The target is hemerythrin from Alphaproteobacteria: MNEQAIAPGERVVDVRIIDPGVRHTIIQQLFSHLRDGQTLQLVVDHNPRRLKLLLEAGSGGRFSWDDLESGPDVWRVRIGRGGRA

The starting nanobody, numbered sequentially like the target: QVQLVESGGGLVQAGGSLRLSCAASGYTSSINQAGWYRQAPGKERELVAGIVYIIDTTYYADSVKGRFTISRDNAKNTVYLQMNSLKPEDTAVYYCAAARNENPGKIYWGQGTQVTVSS

Computed backbone of the complex, before any changes:
């Protein structure tokens, strides 16, 4: 965890302990829950390239994605609306 | 640190019910996910149920849907698993797991509680 620190009020959700069959649904719900200026971190066990594309396509324009940890065992990303803090 | 202590396990006849509790202590205000897992002898640990606190969303393994219910009591820092219509196949050690904000990638585990369902 030598990347960026957790931002004020930011949540970190570990996707690895979420049932694989509902991961995308839960992630989309988490993203839709974000308010302007809020971010959330996701911890995943595989390269989240497809997730980035899906969230970007559904974002309506104001979408941010920061790779905080890039494998090979664990990926951690910060996602947000309205840009970076 | 967060410590998790499971309770409520025991021996029960098939068709019966048990309620498991997972009491959290320490830096509990930063917990944002919890779940129940189980491991039978010679098998890998498997998900039973989970909850994502931010969106208050629950999910379940197919084998327990309709029979088990996960819930939480924020005031007591406790997560519950209500297990109804128990089957011998539900026999396992049940573990509580939680994740918190301050340690991304860290999963906290309880020591487990035995559930034995006799036919």
């Amino acid at each position: 965890m030598n990347e960026q620190a957790i931002a004020p009020g930011e949540r970190v959700v570990d996707v690895r302990i979420i049932d694989p069959g509902v991961r995308h649904t839960i992630i989309q719900q988490l993203f839709s829950h974000l308010r302007d200026g809020q971010t959330l971190q996701l911890v995943v066990d595989h390269n989240p390239r497809r997730l980035k594309l899906l969230l970007e396509a559904g974002s309506g324009g104001r979408f941010s994605w920061d790779d905080l940890e890039s494998g090979p065992d664990v990926w951690r990303v910060r996602i947000g609306r309205g840009g970076r803090a | 640190q967060v410590q998790l202590v499971e309770s409520g396990g025991g021996l029960v006849q098939a068709g019966g019910s048990l309620r498991l509790s997972c009491a959290a202590s320490g830096y509990t205000s930063s917990i944002n996910q919890a779940g129940w897992y189980r491991q039978a002898p010679g098998k890998e640990r498997e998900l039973v149920a989970g909850i994502v606190y931010i969106i208050d969303t629950t999910y379940y393994a197919d084998s327990v849907k309709g029979r088990f219910t996960i819930s939480r009591d924020n005031a007591k820092n406790t997560v519950y698993l209500q297990m109804n219509s128990l089957k011998p196949e539900d026999t396992a050690v049940y573990y509580c797991a939680a994740a918190r904000n301050e340690n991304p990638g860290k999963i906290y585990w309880g020591q487990g509680t035995q559930v034995t369902v006799s036919s």

All structures and binding outcomes here are computer predictions, not measurements.

What follows from Q33→W + G105→I? In CDR1, Q33 contacts target V13, D14 and I17 and hydrogen-bonds to D14's backbone; in CDR3, G105's backbone bonds to target R16.

Result: This design comes out far behind the start in the prediction, with no reliable placement. Either larger side chain may crowd the interface.

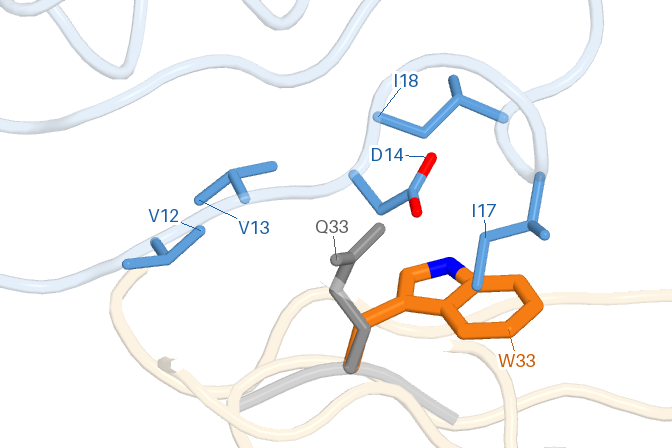
Q33→W overlaid on the starting pose near target V13, D14 and I17, with the old side chain gray, the new orange and target residues blue. Here and below, any dashes link polar atoms that lie close in one sampled model; the text counts only contacts that most of the models share.

How does Q33→M + I54→M + A99→G fare? Besides Q33, it changes CDR2's I54, against target R11 and L30, and CDR3's A99, which grazes target D14 and I17.

Result: It is a much poorer predicted binder. M54 keeps its partners and G99 has none, while M33 reaches target I18 but lacks the D14 hydrogen bond. That loss may matter, as may Y59's lost bond to target I17.

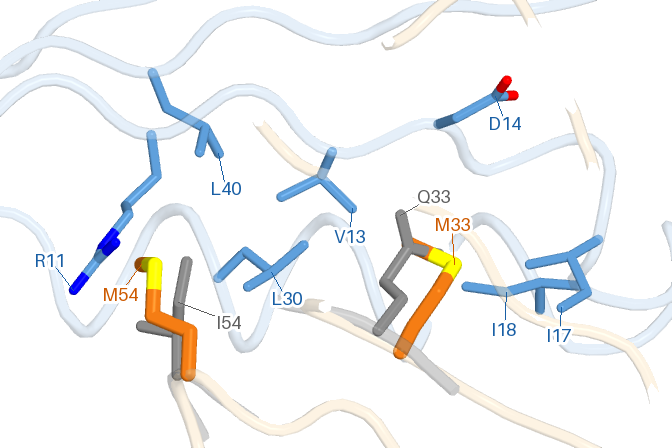
Q33→M and I54→M with target R11, D14, I18 and L30.

What about I55→D + P104→Y + G105→E? CDR2's I55 lies against target Q29, L30 and H33, CDR3's P104 against target I6, V12 and R76, and G105 bonds to target R16.

Result: The set is predicted to be strongly deleterious, and docking is uncertain. Charge beside target L30 is one possible cause.

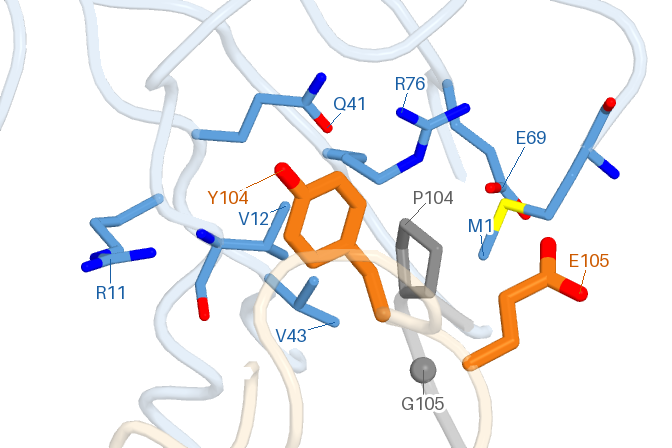
P104→Y and G105→E overlaid on the starting pose near target V12, V43 and R76.

What does V52→I + P104→E do? CDR2's V52 touches target I18 and I26, and P104 touches target I6, V12 and R76.

Result: The pair comes out behind in the prediction. I52 retains only target I18, and E104 merely brushes target R76, so opposite charges apparently fail to offset the lost nonpolar contact.

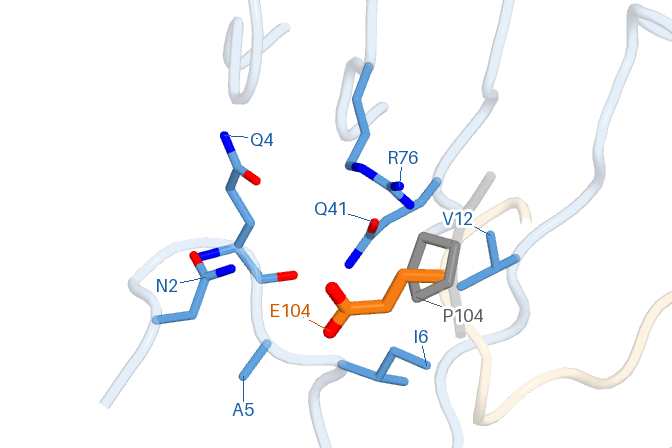
P104→E with target I6, V12 and R76.

How does N32→L + I54→L compare? CDR1's N32 hydrogen-bonds to the backbone of target V12, and I54 meets target R11 and L30.

Result: This is a poorer predicted binder. L54 keeps the same neighbors, whereas L32 rests on target R11 without the V12 bond, making it the likelier culprit.

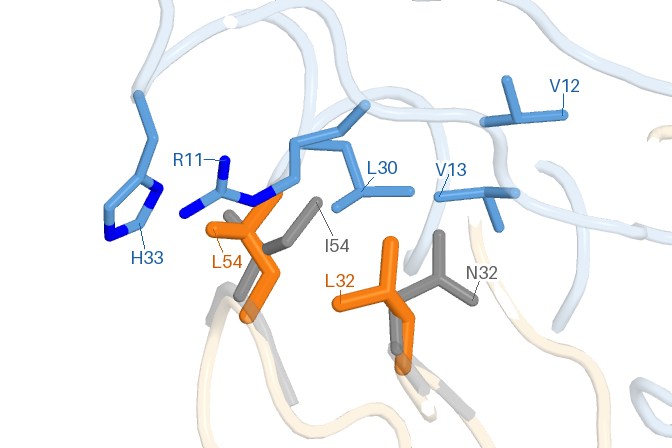
N32→L and I54→L with target R11, V12 and L30.

What happens with T57→R + N101→S? CDR2's T57 touches target I26 and bonds to Q29; CDR3's N101 touches target R11 and bonds to the E10 and V12 backbone.

Result: The design comes out ahead in the prediction and becomes the current lead. R57 keeps threonine's partners, and S101 nestles against target R11 and V12, retaining only the V12 bond. These contacts do not explain the gain.

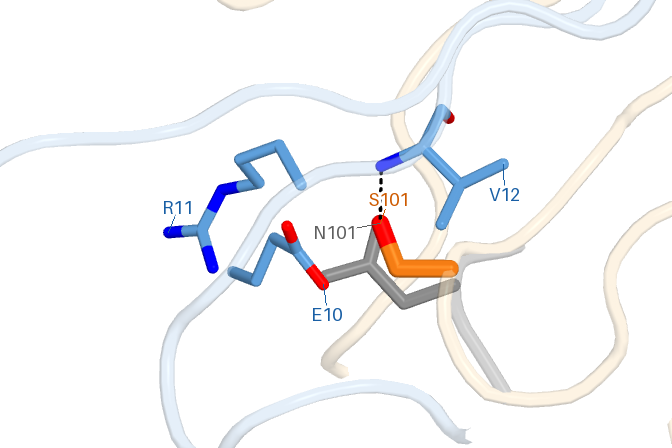
N101→S with target E10, R11 and V12.

What does R57→T + S101→F do to the current lead? R57 engages target I26 and Q29, while S101 touches target R11 and bonds to V12's backbone.

Result: The pair is predicted to be very harmful. T57 keeps the same contacts, and F101 lies against target R11 and V12 but cannot hydrogen-bond through its side chain. Exposed backbone there probably needs a polar partner.

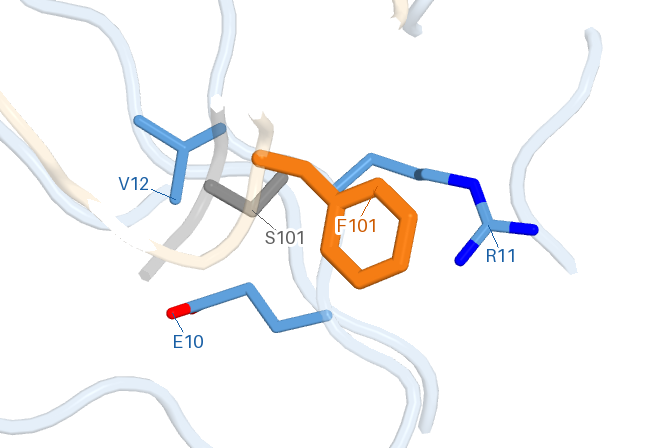
S101→F with target E10, R11 and V12.

How does R57→Y + G105→K + I107→N perform? R57 meets target I26 and Q29, G105 bonds to target R16, and CDR3's I107 touches target D14 and I17.

Result: It falls far behind in the prediction, without a dependable binding mode. Lysine may be repelled by target R16, or asparagine may cover target I17 poorly.

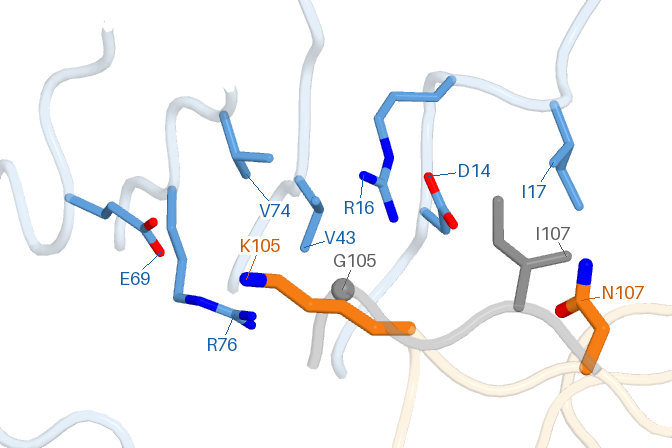
G105→K and I107→N with target D14, R16 and I17.

What is the effect of I55→Y alone, where isoleucine sits against Q29, L30 and H33 on a target helix?

Result: The substitution is predicted to be strongly deleterious. Y55 loses target Q29, and binder V52, I54 and S101 also shed contacts. The ring seems too bulky to let its neighbors settle.

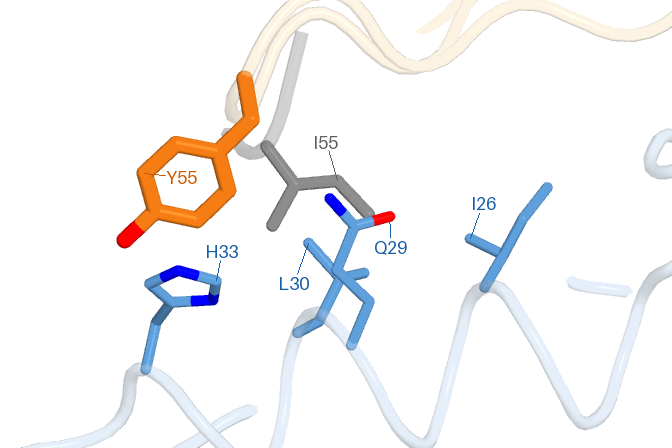
I55→Y with target Q29, L30 and H33.

And G105→M alone, where glycine's backbone bonds to target R16?

Result: Methionine is predicted to be beneficial, and this design becomes the current lead. The R16 bond goes, as do P104's contacts with target V12 and R76, but M105 spreads across target V12, D14 and V43. Its flexible, nonpolar chain probably covers strand surface that glycine leaves bare.

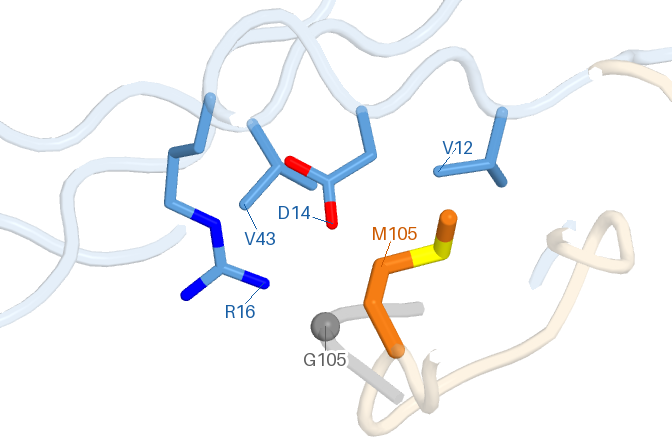
G105→M with target V12, D14, R16 and V43.

What comes of Q33→L + N103→S? Q33 bonds to target D14's backbone beside V13 and I17; CDR3's N103 only skims target Q4, I6, E69 and R76.

Result: The design is a much poorer predicted binder and cannot be placed reliably. Like methionine, leucine lacks glutamine's amide, a plausible cause, though serine may contribute.

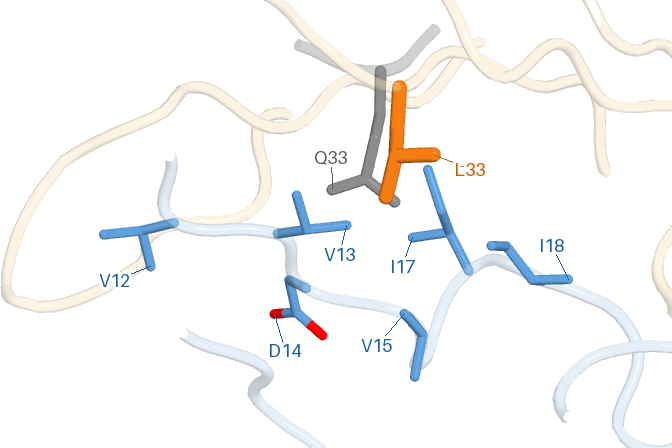
Q33→L with target V13, D14 and I17.

How does I55→H + R57→G + S101→H fare? I55 and R57 cover the target helix from I26 to H33, and S101 touches target R11 and bonds to V12.

Result: It comes out far behind in the prediction, its position unresolved. Stripping nonpolar contact from the helix could be responsible, as could a ring at binder position 101.

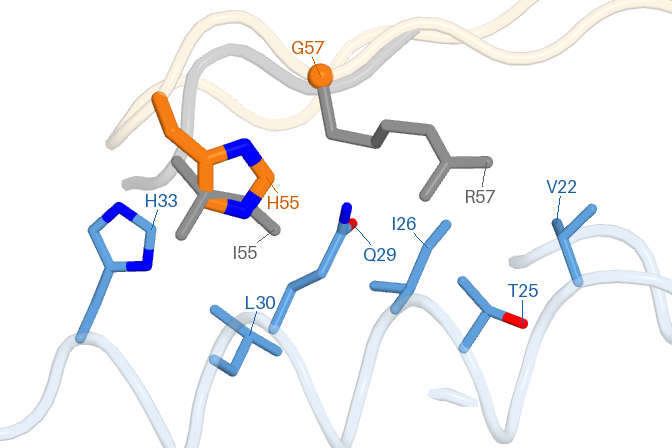
I55→H and R57→G overlaid on the current lead's pose near target I26, Q29, L30 and H33.

What about S29→T + I55→V + M105→N? CDR1's S29 grazes target R11, I55 meets target Q29, L30 and H33, and M105 covers target V12, D14 and V43.

Result: Together they are predicted to be harmful. T29 makes no lasting contact and V55 keeps isoleucine's partners. N105 trades methionine's contacts for a hydrogen bond to target R16, probably a poor exchange.

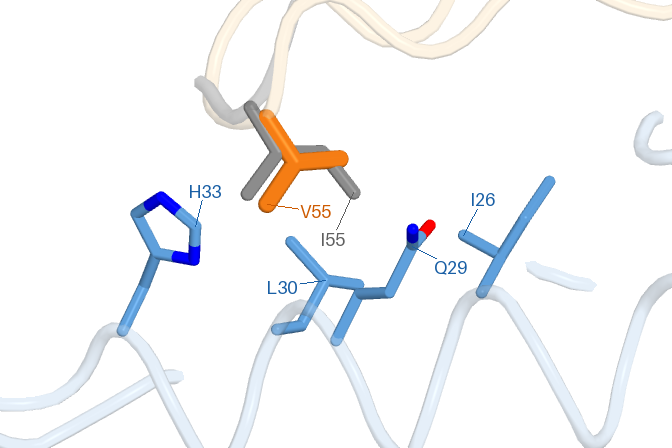
I55→V with target Q29, L30 and H33.

What follows from I54→S + S101→D? Both old residues touch target R11; I54 also meets target L30, and S101 bonds to target V12.

Result: A far poorer predicted binder emerges, with no trustworthy placement. Serine may leave target L30 uncovered, and aspartate, unlike serine or asparagine, cannot donate a side-chain hydrogen bond to a backbone carbonyl.

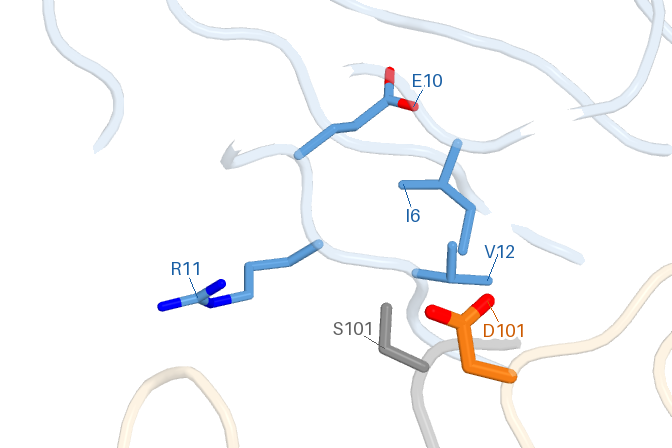
S101→D with target E10, R11 and V12.

What does N103→E do alone, given asparagine's faint contact with target Q4, I6, E69 and R76?

Result: It is predicted to be very harmful. E103 finds no stable partner, and M105 slips from target V12 and D14 toward V74. The charge may displace the loop, perhaps through repulsion by target E69.

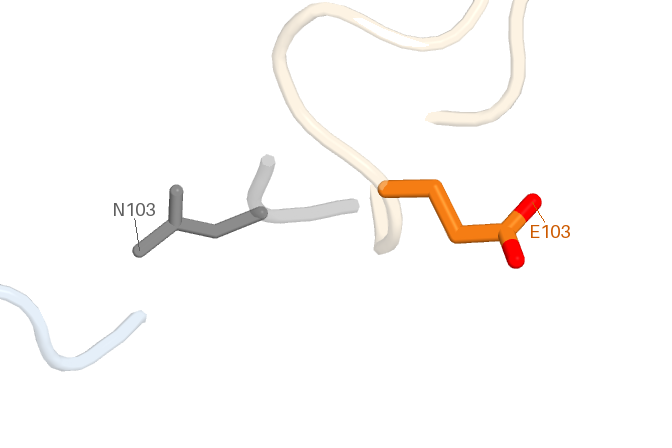
N103→E, with the previous binder overlaid on the new pose and no target residue near enough to draw.

How does S29→D + S101→N + N103→T compare? S29 grazes target R11, S101 touches it and bonds to target V12, and N103 skims target Q4, I6, E69 and R76.

Result: This design comes out ahead in the prediction and becomes the current lead. D29 stays peripheral, N101 touches target I6 and regains the E10 backbone bond, and T103 settles against target I6, V12 and R76. Binder N32 also gains a bond to target R11. A snugger CDR3 is a likely reason, though no single substitution can be credited.

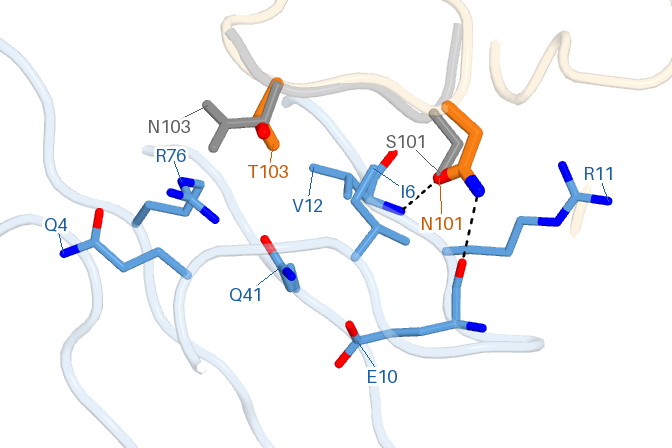
S101→N and N103→T with target I6, E10, V12 and R76.

What happens with R57→T + E102→D + M105→G? R57 engages target I26 and Q29, CDR3's E102 brushes target I6 and V12, and M105 covers target V12, D14 and V43.

Result: The combination is predicted to be strongly deleterious. T57 keeps its partners and D102 only grazes target I6. G105 recovers the target R16 bond, but T103 leaves target I6 and V12. Losing methionine's coverage probably contributes.

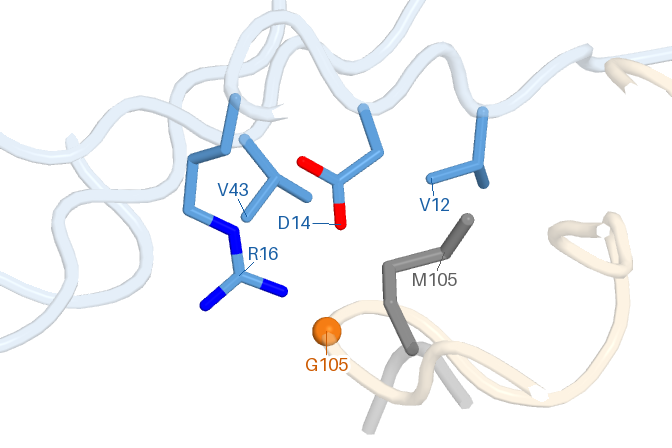
M105→G with target V12, D14, R16 and V43.

The best design carries S29→D + T57→R + N103→T + G105→M and is a far better predicted binder than the start, with a confidently modelled interface: QVQLVESGGGLVQAGGSLRLSCAASGYTDSINQAGWYRQAPGKERELVAGIVYIIDRTYYADSVKGRFTISRDNAKNTVYLQMNSLKPEDTAVYYCAAARNETPMKIYWGQGTQVTVSS

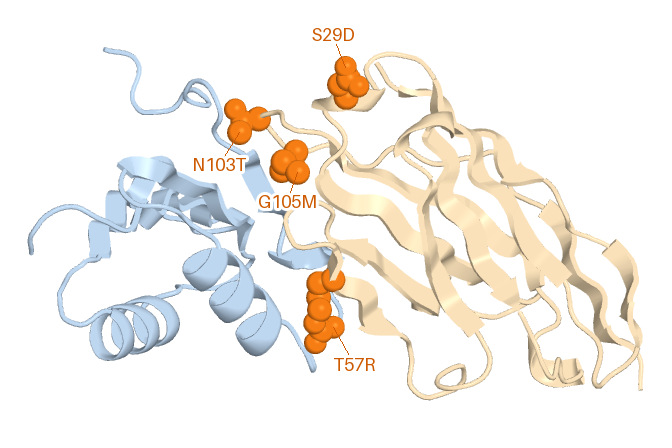
The final complex, target pale blue and binder pale orange, with side chains that differ from the start as orange spheres.

For this target, the predictions favor neutral polar side chains that hydrogen-bond to exposed backbone: binder N32 to target V12, Q33 to target D14, and asparagine or serine at 101 to target V12. Around these they favor well-fitted nonpolar contact, with binder I54 and I55 on the helix near target L30, M105 across target V12 and V43, and I107 on target I17. Binder Y59, never varied, spans target I18 to I26, and R57 and T103 both arrive in improved designs, though never alone.

The clearest things to avoid are tyrosine at binder position 55 and glutamate at 103, each predicted to be very harmful by itself. Combined substitutions also argue, less firmly, against nonpolar replacements at 32 and 33, rings or negative charge at 101, and polar or charged residues at 54, 55 and 105.